# Designing a minibinder against a bacterial RNA polymerase sigma factor

A bulky tryptophan in the C-terminal loop marks an otherwise mostly helical site on the target, a bacterial RNA polymerase sigma factor. The binder has 73 residues and four helices. Every structure and outcome here is computed, with designs judged at their predicted interface rather than by experiment.

Target sequence: MDDERRLFSELVENYQKKVFQVAFGMLGNKDEALDITQDVFVKAFRSYKKFRFNASPETWLIRITINRVRDYLRKEKLRRLLFLRPGNTSDNQINKMADNNESPQEILKEKQLQAHVRAFQDGLKGREREVFSLRFGNDYTIKEISELTGISQSSVKTYLYRALDKAQNYLADWKTQ

Starting binder: SDEEQEAEFRRLVPSSGRFGRRLLRLFRRARRRARRDPDARRLLRYLADRGVSPAKFAAFPALVRYRVLAASQ

The two are predicted to dock like this:
């Protein structure tokens, strides 16, 4: 029967965007997030039978996503150390479906605010970046982040407050005009 | 007050175009969450005690969320 394949196809349809959003929140790079998303569903297909008995589909898939991103970042750090090459491939163009009726002033303001967010997130590392992106990029609660990451709730709070301490410097520079 | 926070947010981010309207929507959602979630309120209080206005705090998470949504189209 094809029931297993059909159920898995529905899983992909329902969660593909969420998996991408989590991966992008952690990585900040669209092409890397797309690659991670594909890897997540390949891994999910291999272990699909085990899933149906225990966890929600979202929790299960997002745990895979976090683990794949952690592995990717570990390997990428090693690659950069071995090659000592800063910024050889840059996919940092913001290539959004821009609303063409927006003024040049509004487009510039959006770019300025996005640059602030990006600079701040680039300054976060390890578990701080992971926790910050899940809380604010993907709107998970502290309890949900603890379940997804395996980090205790008290440690999730600690990482989150450390990230916020770093954020206040960027927020102090934000003018109200 | 809520009116003061929204006025400050509008000075931080003009709301004349699609970017501004989506960001305002995310800002309002973050504010509603802080009313219902004690952990969200504690985060707000933590930054307020350090001189970060509630509007800046709510606007910053809204920008972070906006960036994720925009990338996923």

All swaps are in the binder, and each mutant is built from, and compared with, the best design so far.

## The flanks of the site

What does Tyr66Asp do in helix 4?

Prediction: The mutant scores below the starting design. Tyr66 lies against target Glu110 and hydrogen-bonds to it, whereas aspartate only grazes target Gln114. A short, negative side chain is probably a poor partner for the glutamate.

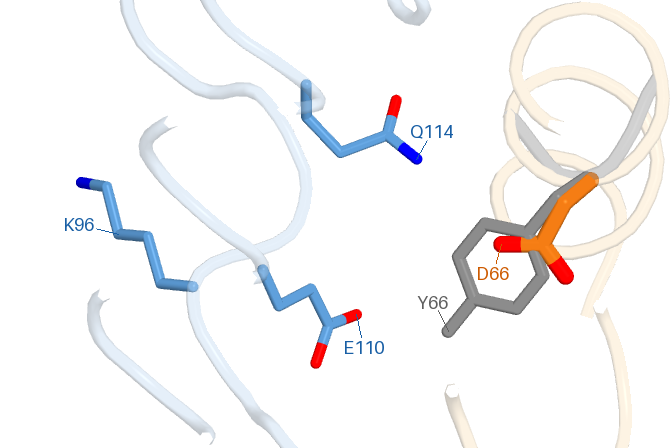
Tyr66Asp near target Glu110 and Gln114, with the old side chain gray, the new one orange and target residues blue. Here and below, any dashes link polar atoms that lie close in one sampled model; the description keeps to bonds found in a majority of the models.

How does Asp39Glu, in helix 3, compare?

Prediction: It scores above the starting design and is carried forward. Both acids rest against target Ile142, so the local contacts do not explain the gain. Elsewhere, binder Arg65 gains a salt bridge to target Asp139, and binder Phe60 reaches target Ala167.

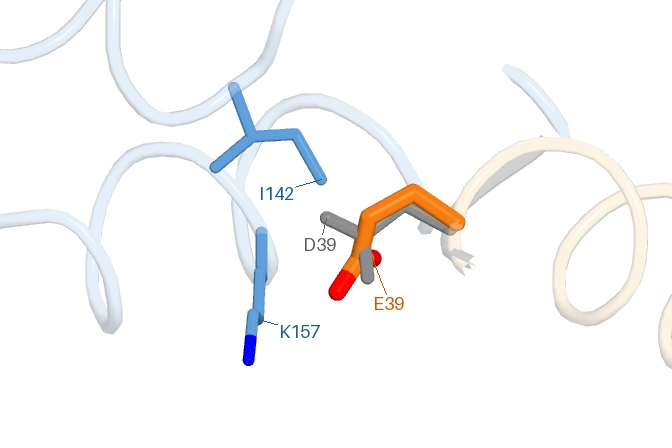
Asp39Glu beside target Ile142 and Lys157.

What follows from Val13Tyr/Glu39Gln, in the first loop and helix 3?

Prediction: The pair scores far below the best design so far. Gln39 keeps the contact with target Ile142. Tyr13 keeps target Leu113 and adds Trp174, but binder Leu12 and Ala59 lose that tryptophan. The larger ring may displace them, though neither swap is tested alone.

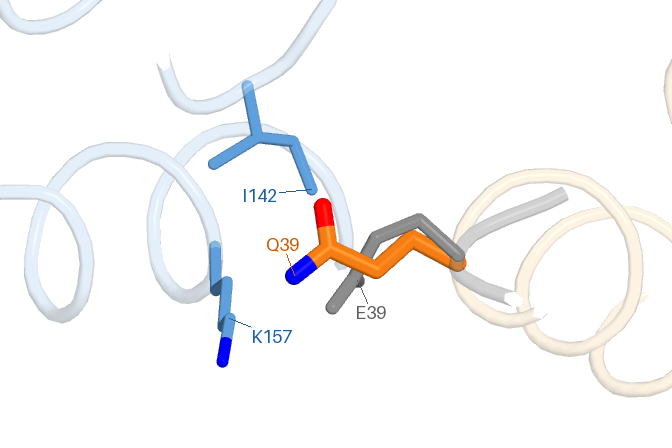
Glu39Gln beside target Ile142 and Lys157.

What happens with Leu43Glu in helix 3?

Prediction: This mutant scores above the best design so far and replaces it. Leucine touches target Leu160, Tyr161 and Leu164. Glutamate still meets both leucines, makes a backbone hydrogen bond with Tyr161 and adds a salt bridge to target Arg135, which binder Asp37 now also engages. Its carbon stem and charged tip seem suited to a nonpolar patch bordered by arginine.

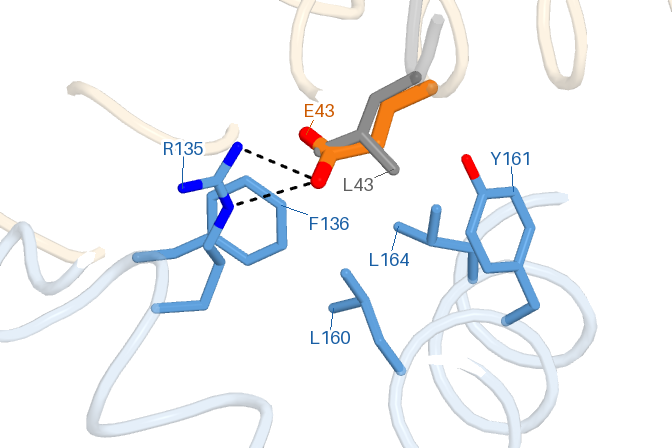
Leu43Glu among target Arg135, Leu160, Tyr161 and Leu164.

How does Gly17Thr fare in the loop before helix 2?

Prediction: It scores below the best design so far, now the Asp39Glu/Leu43Glu binder. Threonine presses against target Glu102 and Glu106, which glycine only brushes. However, hydrogen bonds from binder Pro14 to target Lys109 and binder Ser15 to target Glu106 disappear. The loop may need glycine's flexibility.

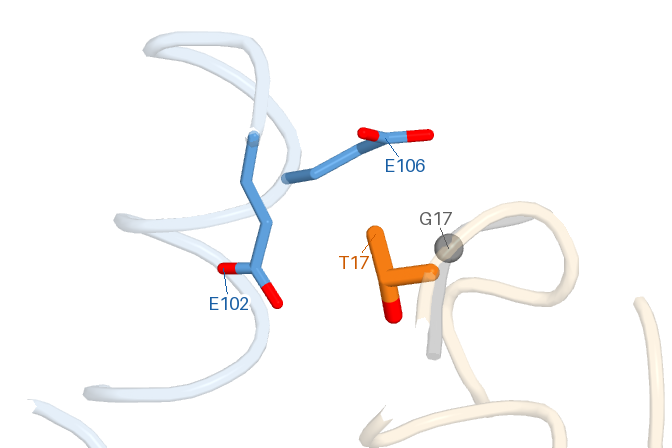
Gly17Thr next to target Glu102 and Glu106.

## The nonpolar surface and its rim

What is the effect of Arg65Phe in helix 4?

Prediction: The score falls far below that of the best design so far. Arginine hydrogen-bonds to the backbone of target Gly137 and pairs with target Asp139. Phenylalanine lies against target Phe136 and Gly137 but can make neither polar interaction, which likely accounts for the drop.

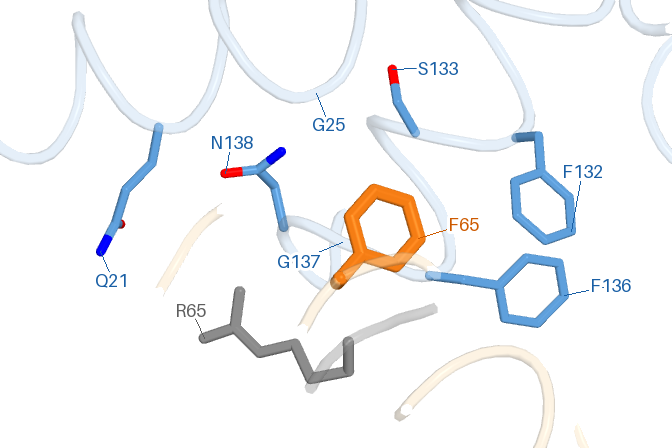
Arg65Phe near target Phe136, Gly137 and Asn138.

And Leu63Asn, in the same helix?

Prediction: The mutant scores below the best design so far. Leucine touches target Val117 and Trp174; asparagine keeps Val117 but trades the tryptophan for Gln114. A polar amide is presumably a poorer match for these hydrophobic neighbours.

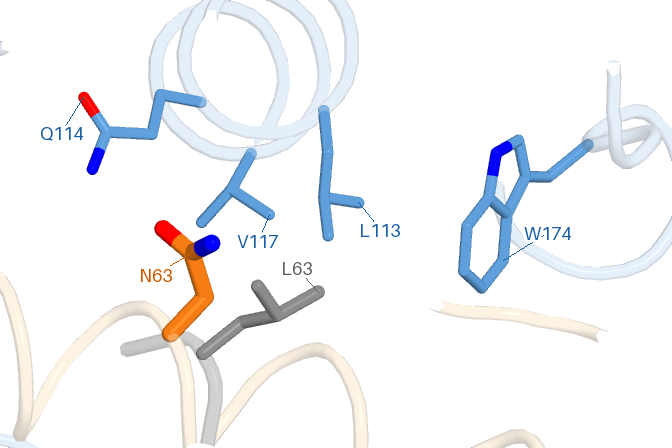
Leu63Asn among target Leu113, Gln114, Val117 and Trp174.

Where does Phe19Leu, in helix 2, land?

Prediction: It lands below the best design so far. Phenylalanine spans target Glu110 and Leu113, while leucine reaches only Glu110. The smaller side chain appears to leave a hydrophobic contact unfilled.

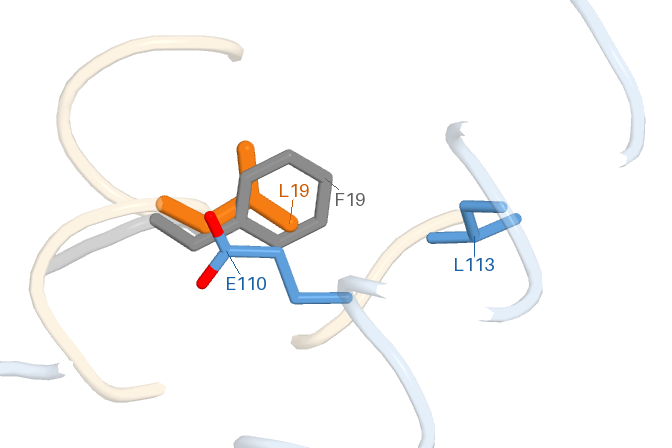
Phe19Leu beside target Glu110 and Leu113.

What about Arg50Leu in helix 3?

Prediction: The best design so far scores above this mutant. Both side chains lie against target Gln168, so the direct contacts give no clear reason. Arginine pairs with target Asp165 in some other models, including the starting one, an option leucine lacks.

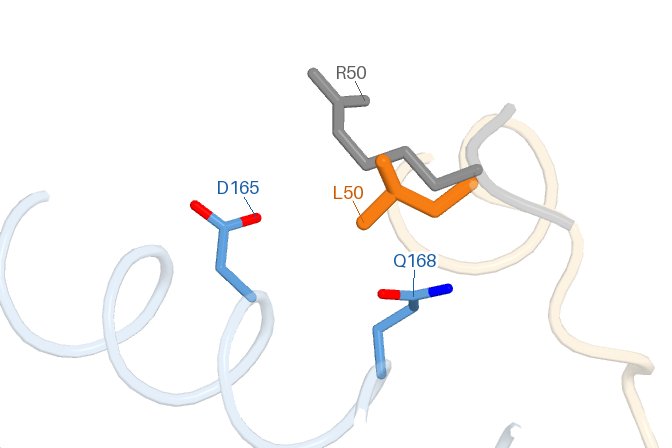
Arg50Leu near target Asp165 and Gln168.

How does the interface respond to Phe60Gln in helix 4?

Prediction: The mutant scores far below the best design so far. Phe60 sits in a hydrophobic pocket formed by target Val117, Phe120, Phe132, Tyr170 and Leu171. Glutamine retains only Phe120, probably leaving the pocket underfilled and placing a polar group among nonpolar walls.

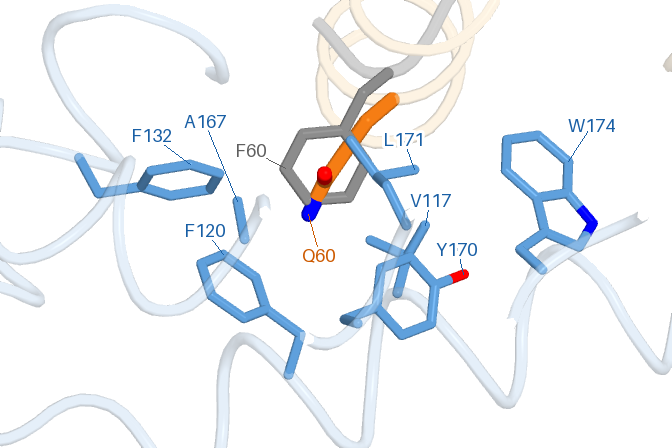
Phe60Gln among target Val117, Phe120, Phe132, Tyr170 and Leu171.

## The target's tail and the outer contacts

What comes of Asp37Pro/Lys56Gln, in the loop before helix 3 and in helix 4?

Prediction: Together they score far below the best design so far. Proline gives up Asp37's salt bridge to target Arg135 and finds no lasting partner. Gln56 keeps lysine's hydrogen bond to the backbone of target Leu171 but loses both the bond to and the packing against target Trp174. Either swap, or both, could be responsible.

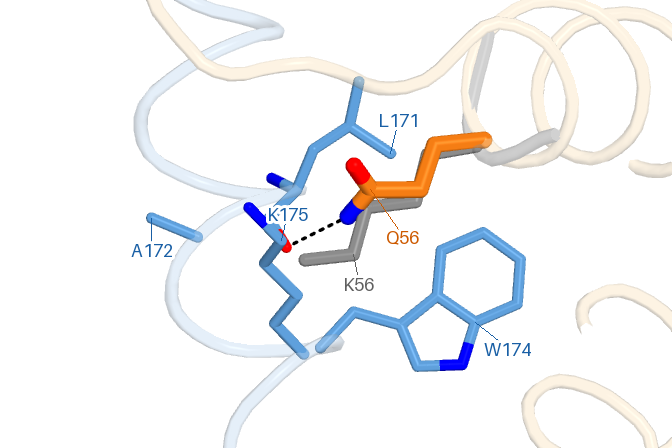
Lys56Gln near target Leu171 and Trp174.

How does Phe19Ile do in helix 2?

Prediction: It scores below the best design so far. Isoleucine keeps target Glu110 and picks up Glu102 but, like leucine, misses Leu113. Both results suggest that the aromatic ring's reach matters more than hydrophobicity alone.

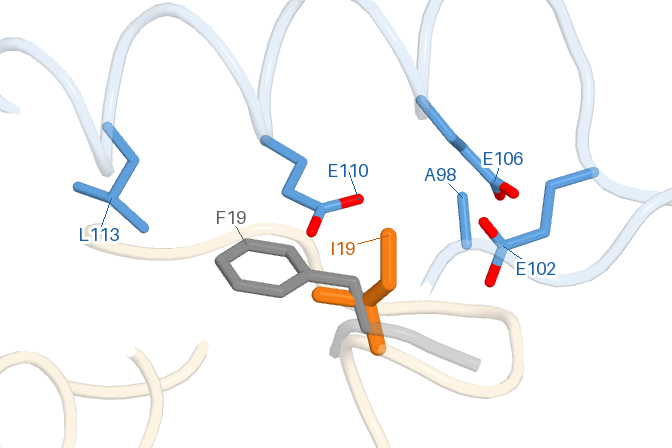
Phe19Ile near target Glu102, Glu110 and Leu113.

What does Arg11Glu do in helix 1?

Prediction: The mutant scores about level with the best design so far and is not kept. Either residue touches target Thr176 and forms a backbone-to-backbone hydrogen bond with target Gln177. Neither contact needs a particular charge, which may explain the tolerance.

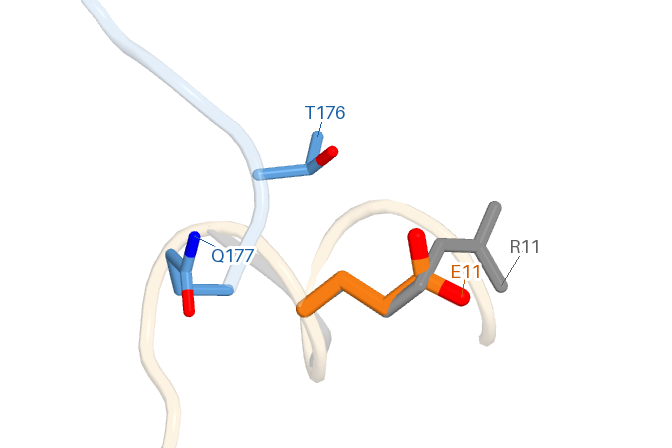
Arg11Glu beside target Thr176 and Gln177.

## Along helices 3 and 4

How does Tyr46His/Arg67Tyr compare, with a swap in each helix?

Prediction: It roughly ties with the best design so far, which stays in place. His46 preserves the contact with target Tyr161 and the hydrogen bond to Asp165, but no longer lies against that aspartate. Tyr67 meets target Phe24, Gln114, Val117 and Arg118 as arginine does, without bringing a positive charge near Arg118. Both swaps may be neutral, or their effects may cancel.

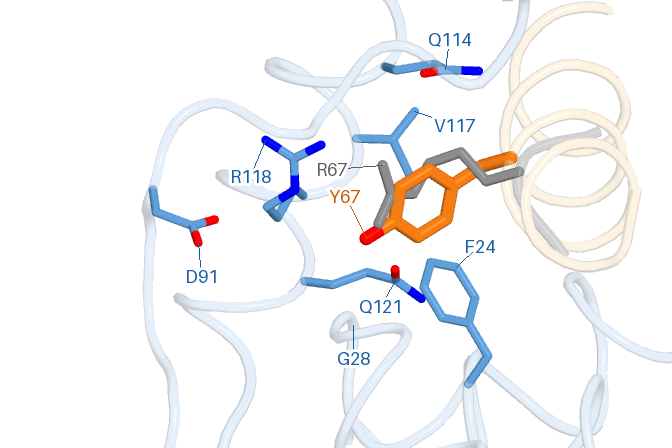
Arg67Tyr among target Phe24, Gln114, Val117 and Arg118.

What results from Phe60Ile/Tyr66His in helix 4?

Prediction: This mutant scores below the best design so far. Ile60 holds target Phe120, Phe132 and Leu171 but loses Val117 and Tyr170. His66 only skims target Glu110 and Gln114, without tyrosine's hydrogen bond. Both losses echo the earlier single swaps at these positions, although their shares cannot be separated.

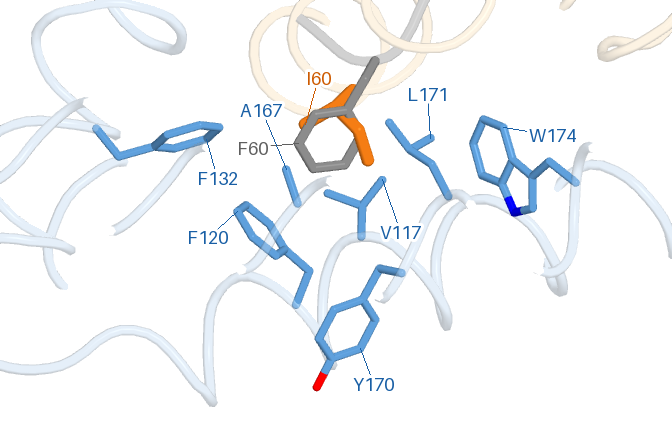
Phe60Ile among target Val117, Phe120, Phe132, Tyr170 and Leu171.

What does Glu43Gln change in helix 3?

Prediction: The score drops below that of the best design so far. Glutamine fits against target Leu160, Tyr161 and Leu164, but the salt bridge to target Arg135 becomes a hydrogen bond, and binder Asp37 loses its bridge too. Since glutamate outscores both leucine and its own neutral look-alike, the negative charge is the likely advantage.

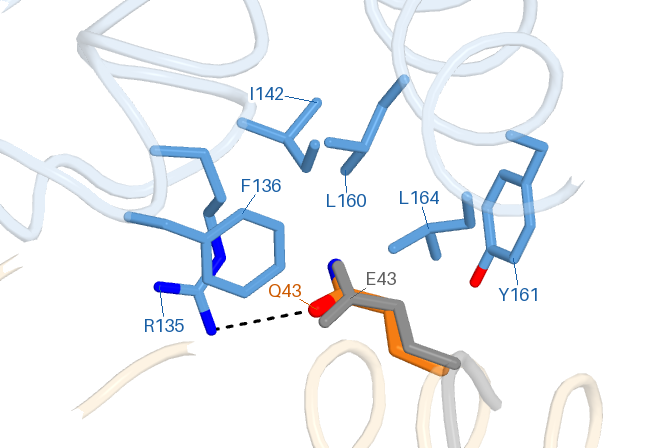
Glu43Gln among target Arg135, Leu160, Tyr161 and Leu164.

How does Ala58Phe/Pro61Ala fare in helix 4?

Prediction: It scores above the best design so far and is kept. Neither residue at position 58 makes a consistent target contact, and Ala61 touches target Phe136 just as proline does. Binder Phe57 gains a contact with Phe136, but it does so in several lower-scoring mutants too. Removing proline might relax the helix, yet the contacts do not explain the gain, and neither swap can be credited alone.

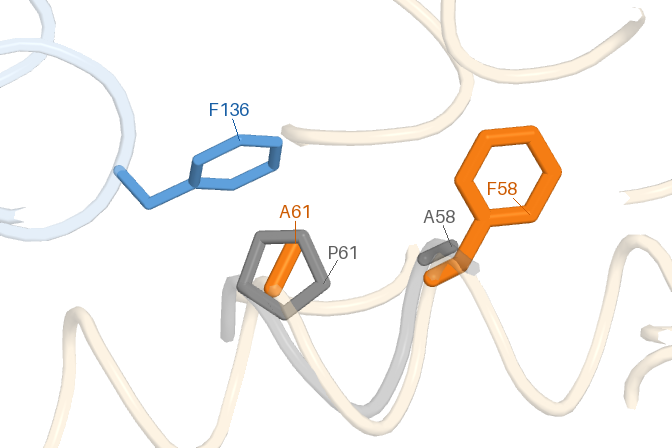
Ala58Phe/Pro61Ala, with target Phe136 shown.

## What this target wants from a binder

The overall best design carries Asp39Glu/Leu43Glu/Ala58Phe/Pro61Ala. It scores far above the starting design, and its interface is predicted with confidence.

Final binder: SDEEQEAEFRRLVPSSGRFGRRLLRLFRRARRRARRDPEARRELRYLADRGVSPAKFFAFAALVRYRVLAASQ

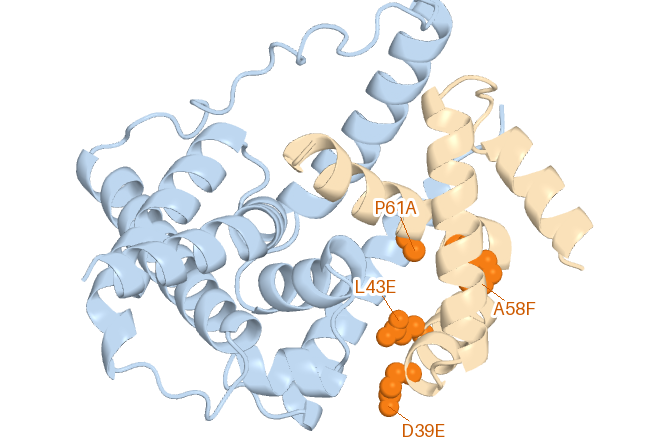
The final complex, with the target pale blue, the binder pale orange and side chains that differ from the start as orange spheres.

The predictions favor a well-filled hydrophobic centre. Binder position 60 does best with phenylalanine in the pocket around target Phe120, Phe132 and Leu171. Position 63 suits a nonpolar side chain against target Val117 and Trp174, and position 19 an aromatic ring that reaches target Leu113.

Around that centre, they favor matched polar groups: binder Glu43 for target Arg135, binder Arg65 for target Gly137 and Asp139, and binder Tyr66 for target Glu110. Glutamate is preferred to aspartate at position 39 and pairs with target Lys157 in the final model. Binder Gly17 and Arg50 are worth keeping, as are Asp37 and Lys56 and the new Phe58 and Ala61, though those four are tested only in pairs. Position 11 accepts either charge.

The predictions argue against polar amides in the hydrophobic centre, smaller replacements for the binder's aromatics at 19, 60 and 66, and neutral side chains at 43 and 65. Added bulk in the first loop also looks risky, as it may disturb neighbouring contacts with the target.